# Mutating a minibinder against a Rotaria NHL repeat-containing protein

The starting design is a 66-residue minibinder that lies along a strand of its target, an NHL repeat-containing protein from Rotaria (possibly a single domain of it).

Target: MDEQRYLYVSDIGKVEVRRYQLGDKNGTLVAGGNGQGDGLSQLNIPTYLFVDREQNVYVSDNNNHRVMKWIKGATEGIVIAGGQGLGSALTQLQYPEGIFVDTLGTLYVADSHNHRVMRWTQGDKKQGAVIVGGNGSGAGANQFNGPRGLSFDRHGNLYVADRDNHRVQRFSIE

Starting design: MKIYKKRIDGQLHLVVEVEEDGEIRTIYIPLDEDTELSDIRAVVVDDGSDPEDQPNIIPENVEEVE

Predicted structure:
């Protein structure tokens, strides 16, 4: 069979992301691995991952309040969301967690401590748009309390793990 | 896919077993002794596949074998 299967592993303690091929005894460093910090080759509490079809690695750089993209083979990441300090402005993130990138390159981020899910399109704009939440923390249908994981199904519905409300919510996004 | 901890030659590892075409293939990820498993995220990626089904796996509560 021609397809290869890989495992990408983020390790907060080692401050790195490694890729492992089946049968591989040693992973390949693909992001971070240059100590904890806010430099472009560094990470600080890398929590969630996404890998696109070109094998670029996206990392929620949680304690730096940014999402980073490492182009395959790069030694430095690119800030693609946040990185404008901790806060709730549309240019900012606050402890980002789950991420997903669609086939158009649009980033979706669980902006955990702002209790919202944001969307960033790639381009000249450096600000995101709130797509769900952002109505204060709470248990209402349009609220979250510390959202973390997010995913899309094949019909385009967004699923959000609303951790501190102990529920998963589904949203139709058009 | 099956995920567990195992000590091999004194070194703790996270072990990921994947069944492929009736055969089990294994990835061994060295762990530091003080690594909290809640600090680990993993995604499985098929090369060339659409990445829409790519959940982050948190290996919390995996059992140590042997």
């Amino acid at each position: 069979m021609d397809e290869q299967r890989y495992l990408y592993v983020s390790d907060i303690g080692k401050v790195e992301v490694r890729r492992y091929q089946l049968g591989d005894k040693n992973g390949t460093l693909v992001a971070g691995g240059n100590g904890q910090g806010d430099g472009l080759s560094q990470l600080n509490i890398p929590t969630y991952l996404f890998v696109d079809r070109e094998q670029n690695v996206y990392v929620s750089d949680n304690n730096n309040h940014r999402v980073m993209k490492w182009i395959k083979g790069a030694t430095e990441g690119i800030v693609i969301a946040g990185g404008q300090g901790l806060g709730s402005a549309l240019t900012q993130l606050q402890y980002p967690e789950g991420i997903f990138v669609d086939t158009l390159g649009t980033l979706y981020v669980a902006d955990s401590h702002n209790h919202r899910v944001m969307r960033w399109t790639q381009g000249d704009k450096k600000q995101g748009a709130v797509i769900v939440g952002g109505n204060g923390s709470g248990a209402g249908a349009n609220q979250f309390n510390g959202p973390r994981g997010l995913s899309f199904d094949r019909h385009g519905n967004l699923y959000v793990a609303d951790r501190d409300n102990h529920r998963v919510q589904r949203f139709s996004i058009e | 896919m099956k995920i567990y901890k195992k000590r091999i030659d004194g070194q703790l590892h996270l072990v990921v077993e994947v069944e492929e075409d009736g055969e089990i293939r294994t990835i061994y990820i060295p762990l530091d002794e003080d690594t909290e498993l809640s600090d680990i995220r993993a995604v499985v990626v098929d090369d060339g596949s659409d990445p829409e089904d790519q959940p982050n796996i948190i290996p919390e509560n995996v059992e140590e074998v042997e």

All structures and binding outcomes here come from computational predictions of the complex, not from measurements.

The binder's fourth strand pairs with the target through backbone hydrogen bonds to Tyr6, Tyr8 and Ser10. Its second and third strands cover a hydrophobic patch formed by target Leu7, Tyr20 and Leu22, while the loop after the fourth strand runs past target Phe50 and Val51. Each mutant is built on, and compared with, the current lead, initially the starting design.

## V43W

Binder Val43, on the fourth strand, rests against target Tyr8 and Leu49. The predicted effect of V43W on binding is a large impairment.

Tryptophan keeps the backbone bond to target Tyr8 but packs against Tyr48 and Leu49, and binder Asn56 loses its hold on both. The bulky ring probably crowds out the neighboring loop.

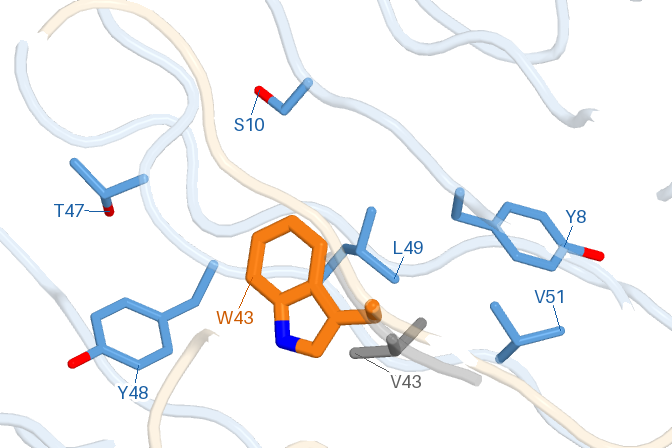
V43W near target Tyr8, Tyr48 and Leu49, with the old side chain gray, the new one orange and target residues blue. These views use one predicted model apiece and draw its polar contacts as dashes; the text counts only contacts that most of the models share.

## D39F

Binder Asp39, just before the fourth strand, pairs its backbone with target Ile12. As a variant of the current lead, D39F is a weaker binder in the model.

The pose shifts: phenylalanine settles on target Tyr48 and Leu49 and takes over binder Arg41's backbone bond to target Ser10. Burying the ring may pull the strand out of register.

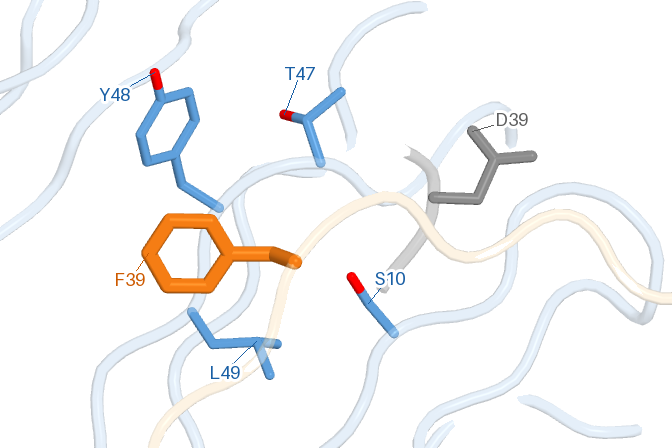
D39F near target Ser10, Tyr48 and Leu49, with the old binder laid onto the new pose.

## Q54V

In the binder's loop, Gln54 touches target Phe50 and Val51 and hydrogen-bonds to the latter's backbone. Modelled against the target, Q54V shows a large loss in affinity.

Valine finds no lasting contact. Short and nonpolar, it cannot replace an amide that appears to anchor the loop.

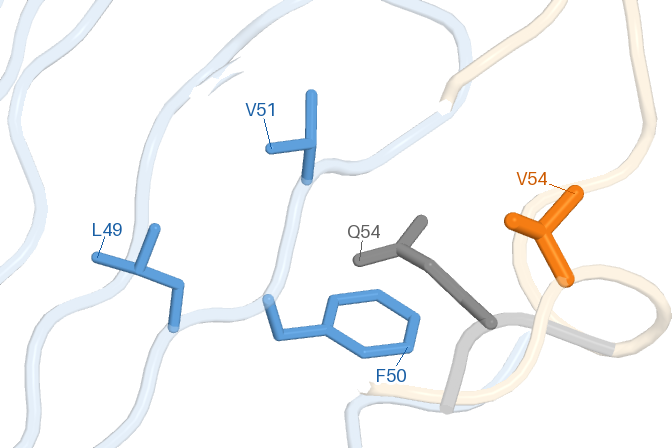
Q54V beside target Leu49, Phe50 and Val51.

## I58A

Binder Ile58, further along the loop, only grazes target Tyr48. With I58A built in, the target is expected to find the binder a looser partner.

Alanine makes no steady contact, although binder Asp50 and Pro51 now reach target Arg53. The contacts do not explain the loss.

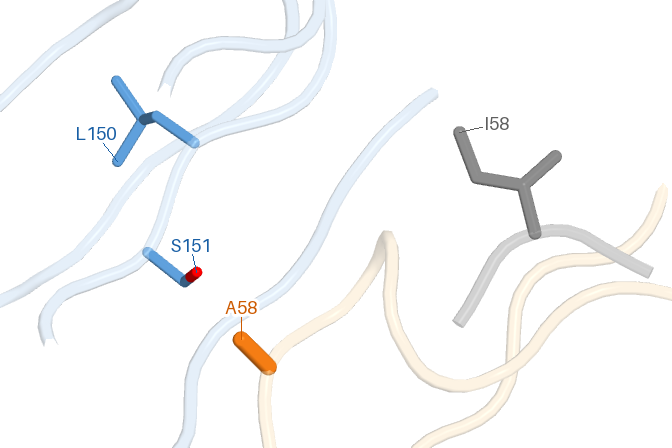
I58A with target Leu150 and Ser151, the old binder superimposed on the new pose.

## D53Y

The binder's loop residue Asp53 lightly brushes target Phe152. Predicted binding strength for D53Y is lower than for the current lead.

Tyrosine finds no stable partner, and the few contacts gained elsewhere leave the drop unexplained.

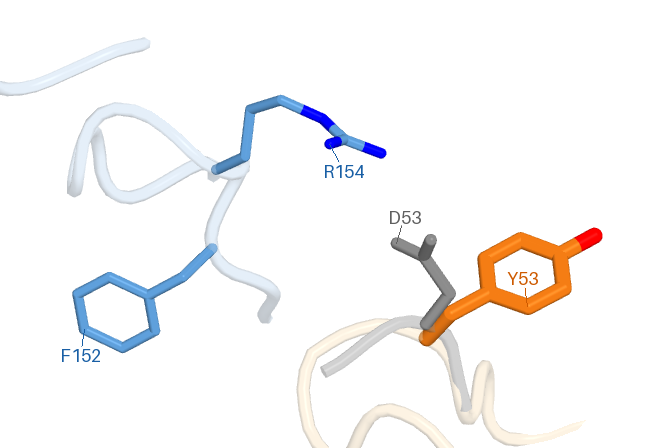
D53Y near target Phe152 and Arg154.

## R41Y, V43M and E52V

Binder Arg41 lies against target Thr47 and Tyr48, binder Val43 against target Tyr8 and Leu49, and binder Glu52 against target Phe100. Per the model, binding moves downward after these mutations.

The new tyrosine and valine keep their predecessors' packing, but methionine shifts from target Tyr8 to Phe50, and binder Gln54 loses its anchor. As with V43W, a larger residue at 43 may displace the loop, though this mutant cannot isolate the cause.

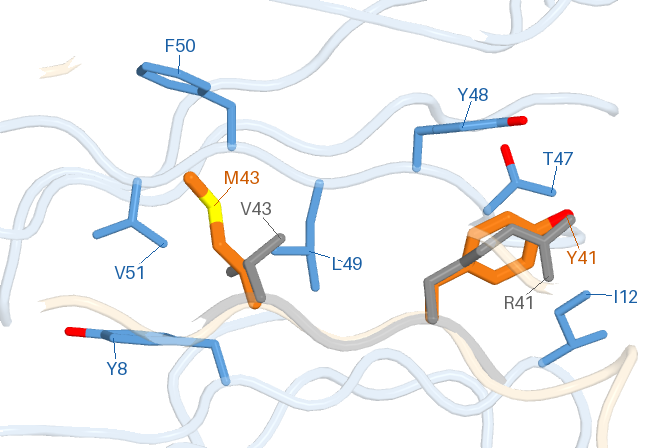
R41Y and V43M among target Tyr8, Thr47, Tyr48, Leu49 and Phe50.

## D39E, R41V and E52L

Binder Asp39 and Arg41 form backbone bonds to target Ile12 and Ser10, respectively, and binder Glu52 touches target Phe100. The forecast for this combination is a severe impairment.

The model cannot place the binder reliably, so there are no contacts to interpret and no single mutation to blame.

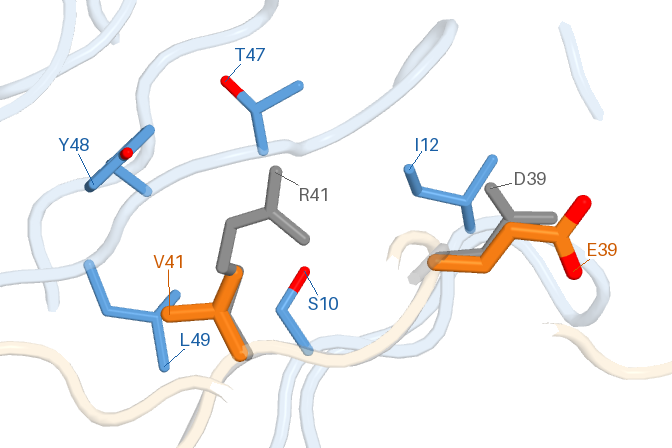
R41V and D39E with target Ser10, Ile12, Thr47 and Tyr48.

## A42L

Binder Ala42, on the fourth strand, touches target Leu7. The A42L mutant is predicted to be a stronger binder, and it becomes the current lead.

Leucine reaches both Leu7 and Val9 of the target, and binder Ile29 also meets that valine. The longer side chain likely fills hydrophobic space that alanine leaves empty. Side chains alternate sides along a strand, so positions 42 and 43 can have very different amounts of room.

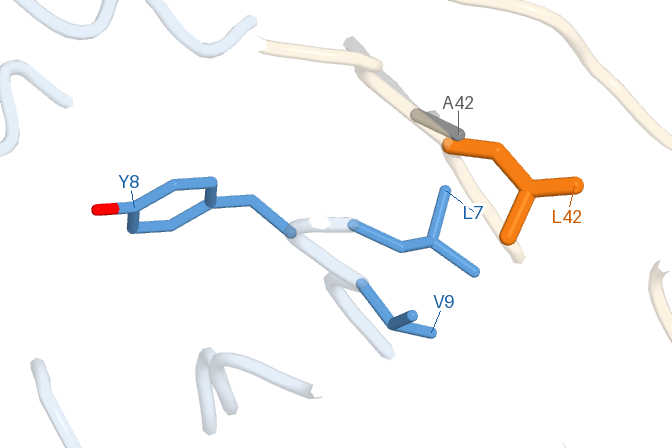
A42L beside target Leu7, Tyr8 and Val9.

## I27F

Binder Ile27, on the third strand, sits on target Leu7 and Tyr20. Against the target, I27F gives a computed gain in affinity and joins A42L in the current lead.

Phenylalanine keeps both contacts and adds target Tyr6, Gln21 and Leu22, while binder Glu20 forms a salt bridge with target Arg5. The broad ring plausibly covers the patch more fully.

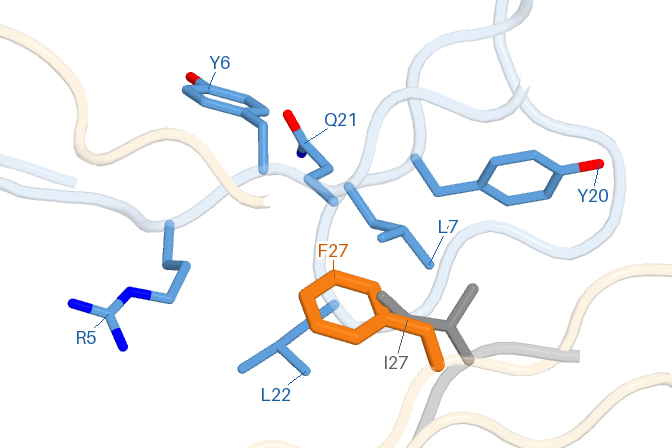
I27F among target Tyr6, Leu7, Tyr20, Gln21 and Leu22.

## D39P

Binder Asp39 bonds to the backbone of target Ile12 and now lies near the similarly charged target Asp11. Introducing D39P is predicted to make a far looser partner.

Proline still touches target Ile12, but the backbone bond disappears, as does a salt bridge from binder Asp32 to target Lys14. Proline has no amide hydrogen and restricts the backbone, which probably disrupts this end of the pairing.

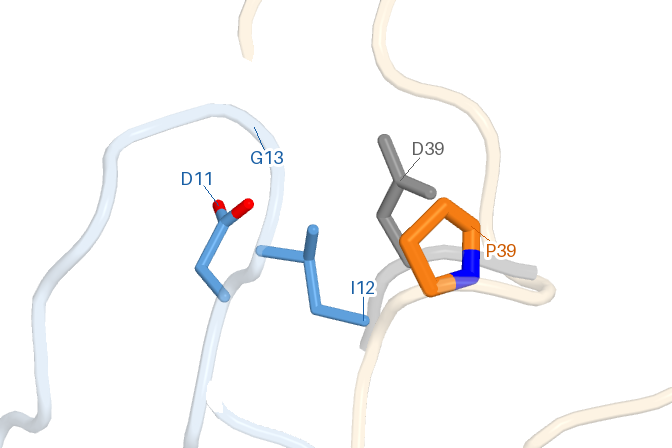
D39P beside target Asp11, Ile12 and Gly13.

## L42I

Binder Leu42 contacts target Leu7 and Val9. Modelled binding strength for L42I seems level with the current lead, which keeps its leucine.

Isoleucine touches the same pair, suggesting that hydrophobic bulk matters more here than where the side chain branches.

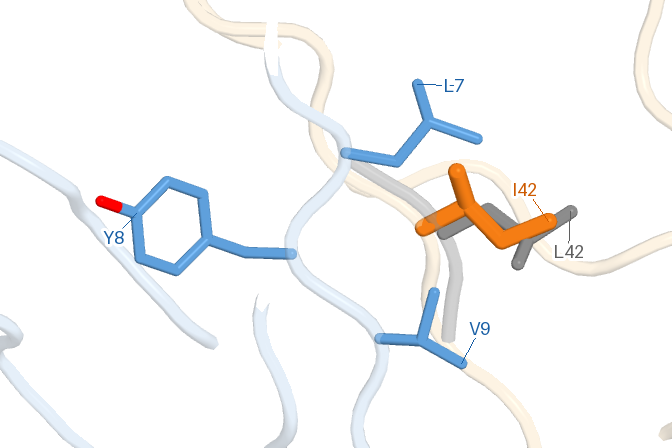
L42I next to target Leu7, Tyr8 and Val9.

## D39A, D46E and Q54V

Binder Asp39 pairs with target Ile12, binder Asp46 forms a salt bridge with target Arg5, and binder Gln54 holds target Phe50 and Val51. In the model, these mutations move binding downward.

Alanine preserves the backbone bond and glutamate the salt bridge, but valine again loses touch with the target. Given its effect alone, Q54V is the likeliest cause.

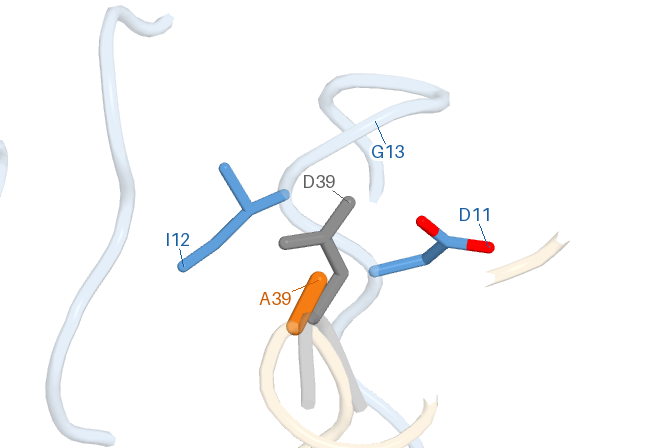
D39A beside target Asp11, Ile12 and Gly13.

## Y28R, I40A and V45S

Binder Tyr28 skims target Tyr20, Asp24 and Lys25. On the binder's fourth strand, Ile40 rests on target Asp11, and Val45 on target Tyr8 and Val51. The prediction for the three mutations is a probable impairment.

Arginine stays peripheral, and serine keeps valine's contacts while adding a hydrogen bond to target Gln55. Alanine gives up target Asp11, and binder Leu42 slips off target Leu7. Reduced packing may be responsible, but the individual effects are not separated.

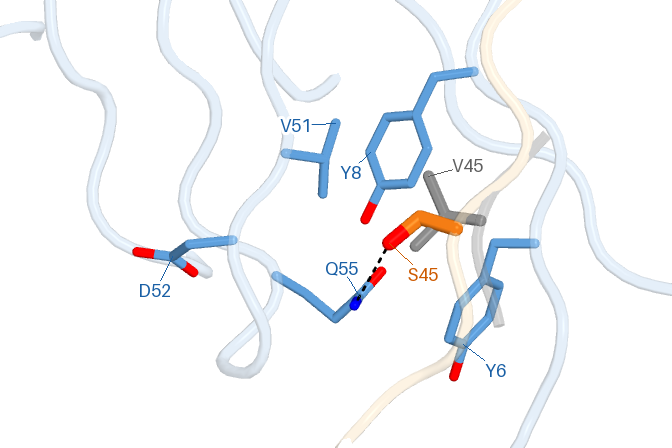
V45S among target Tyr6, Tyr8, Val51 and Gln55.

## F27I, V44L and V45S

Binder Phe27 covers the hydrophobic patch, binder Val44 touches target Arg5, and binder Val45 meets target Tyr8 and Val51. This mutant is computed to bind about as well as the current lead and is not carried forward.

Isoleucine loses target Tyr6 and Gln21, whereas leucine adds target Leu7 and serine bonds to target Gln55. These additions may offset the loss of the ring.

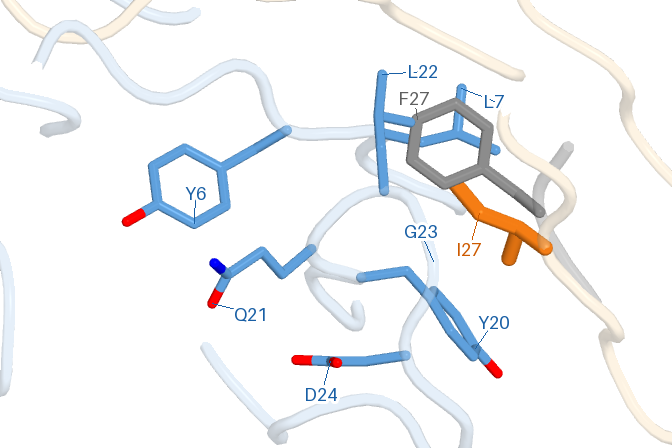
F27I near target Tyr6, Leu7, Tyr20, Gln21 and Leu22.

## V16L, I29V and V44L

Binder Val16, on the second strand, touches target Leu7; binder Ile29 meets target Leu7 and Tyr20; and binder Val44 rests on target Arg5. Modelled together, the mutations bring no real change in affinity, so the current lead stays.

Both new leucines contact target Leu7, while the new valine trades that residue for target Val9. Modest aliphatic swaps seem merely to redistribute the packing.

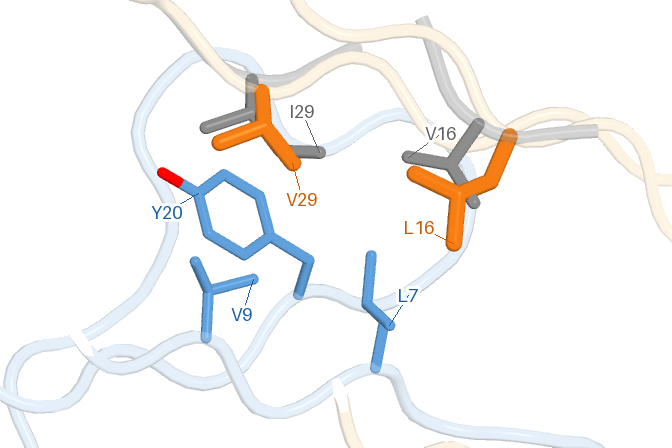
I29V and V16L around target Leu7, Val9 and Tyr20.

## P30D, I40L and D47N

Binder Pro30 lies against target Tyr20, Lys25 and Asn26, and binder Ile40 against target Asp11. Binder Asp47 contacts target Gln4 and Tyr6 and hydrogen-bonds to target Gln55. The target is expected to find this mutant an essentially unchanged partner, and it is set aside.

Aspartate packs less widely but gains a backbone bond to target Lys25, leucine adds target Val9, and asparagine drops the bond to target Gln55. The gains and losses may cancel.

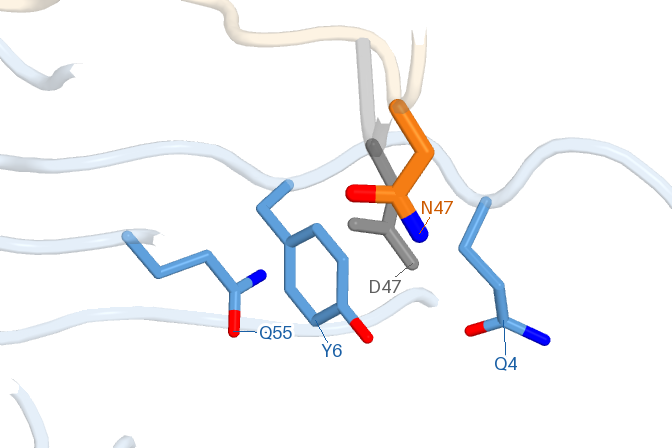
D47N beside target Gln4, Tyr6 and Gln55.

## V44I

Binder Val44 leans on target Arg5. Predicted binding strength for V44I is about level with the current lead, which is retained.

Isoleucine makes the same contact, and its extra carbon apparently finds nothing new.

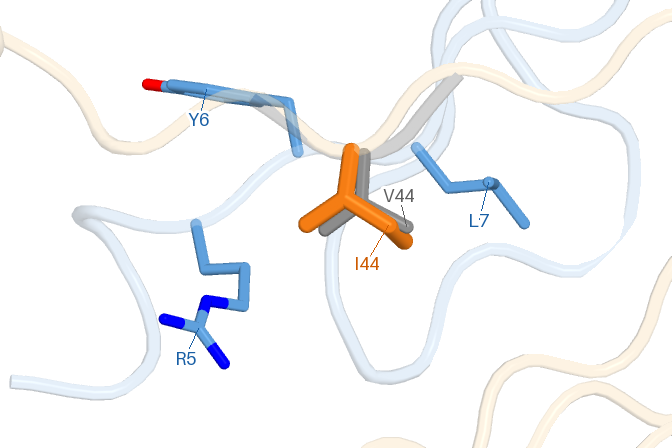
V44I next to target Arg5, Tyr6 and Leu7.

## V16W, I29V and R41T

Binder Val16 and Ile29 both touch target Leu7, and binder Arg41 bonds to the backbones of target Ser10 and Thr47. According to the model, binding moves sharply downward with these mutations.

Tryptophan still meets target Leu7, and threonine keeps both bonds, so the contacts explain little. I29V is tolerated in an earlier combination, which points tentatively to excess bulk at 16 or the missing arginine at 41.

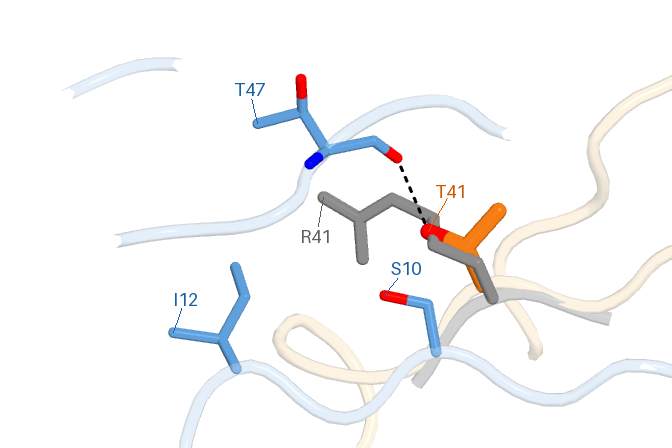
R41T near target Ser10, Ile12 and Thr47.

## R25D, D39N and D46E

Binder Arg25, on the third strand, touches target Leu22 and sits near the positive target Arg5. Binder Asp39 lies near the negative target Asp11, and binder Asp46 forms a salt bridge with target Arg5. The predicted effect of this combination is an improvement, and it becomes the current lead.

Aspartate at 25 turns a like-charge encounter into a salt bridge with target Arg5. Asparagine removes the charge near target Asp11 while preserving the backbone bond to target Ile12. Glutamate keeps its salt bridge, though it approaches the negative target Glu3. Better charge matching is the likely reason, but no one mutation can take the credit.

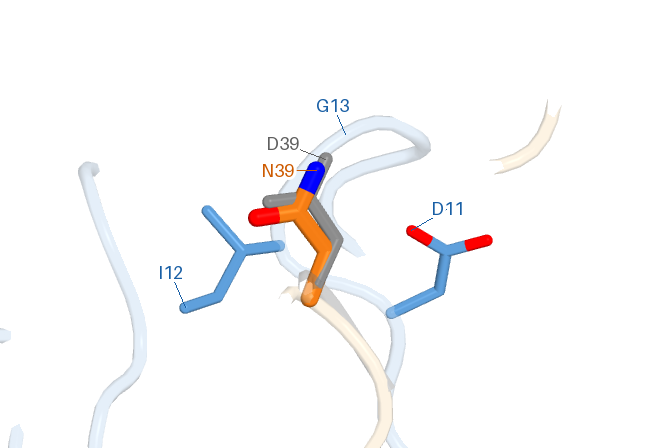
D39N beside target Asp11, Ile12 and Gly13.

## The final design

The best design overall carries R25D, I27F, D39N, A42L and D46E. It is predicted to bind far better than the starting design, with a confidently modelled interface.

Final design: MKIYKKRIDGQLHLVVEVEEDGEIDTFYIPLDEDTELSNIRLVVVEDGSDPEDQPNIIPENVEEVE

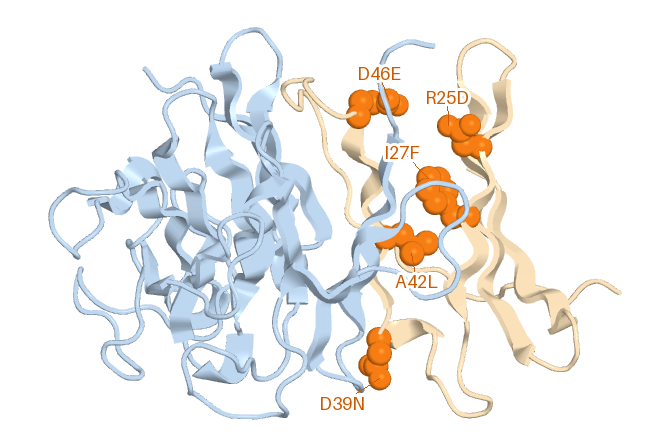
The whole final complex, with the target pale blue, the binder pale orange and side chains that differ from the start as orange spheres.

## What this target wants from a binder

The predictions favor an unbroken pairing of binder positions 39, 41, 43, 45 and 47 with the backbone of target Ile12, Ser10, Tyr8, Tyr6 and Gln4. Beside it, they favor a compact valine at binder position 43 and a glutamine at 54 that can reach the backbone of target Val51.

Over the target's Leu7, Val9, Tyr20 and Leu22, the models prefer fuller hydrophobic packing from the binder: leucine or isoleucine at 42 and phenylalanine at 27, with some freedom among aliphatic residues at 16, 29 and 44. They also appear to favor acidic binder residues at 20, 25 and 46 around target Arg5, and a neutral amide at 39 near target Asp11, although these preferences are not tested singly.

The predictions argue against proline or phenylalanine at binder position 39, bulky residues at 43, and valine at 54. Every mutant that replaces binder Arg41 also fares worse, though always alongside other mutations. Even binder Asp53 and Ile58, which hardly meet the target, do better than the replacements tried, so sparse contact does not mean a position is free to change.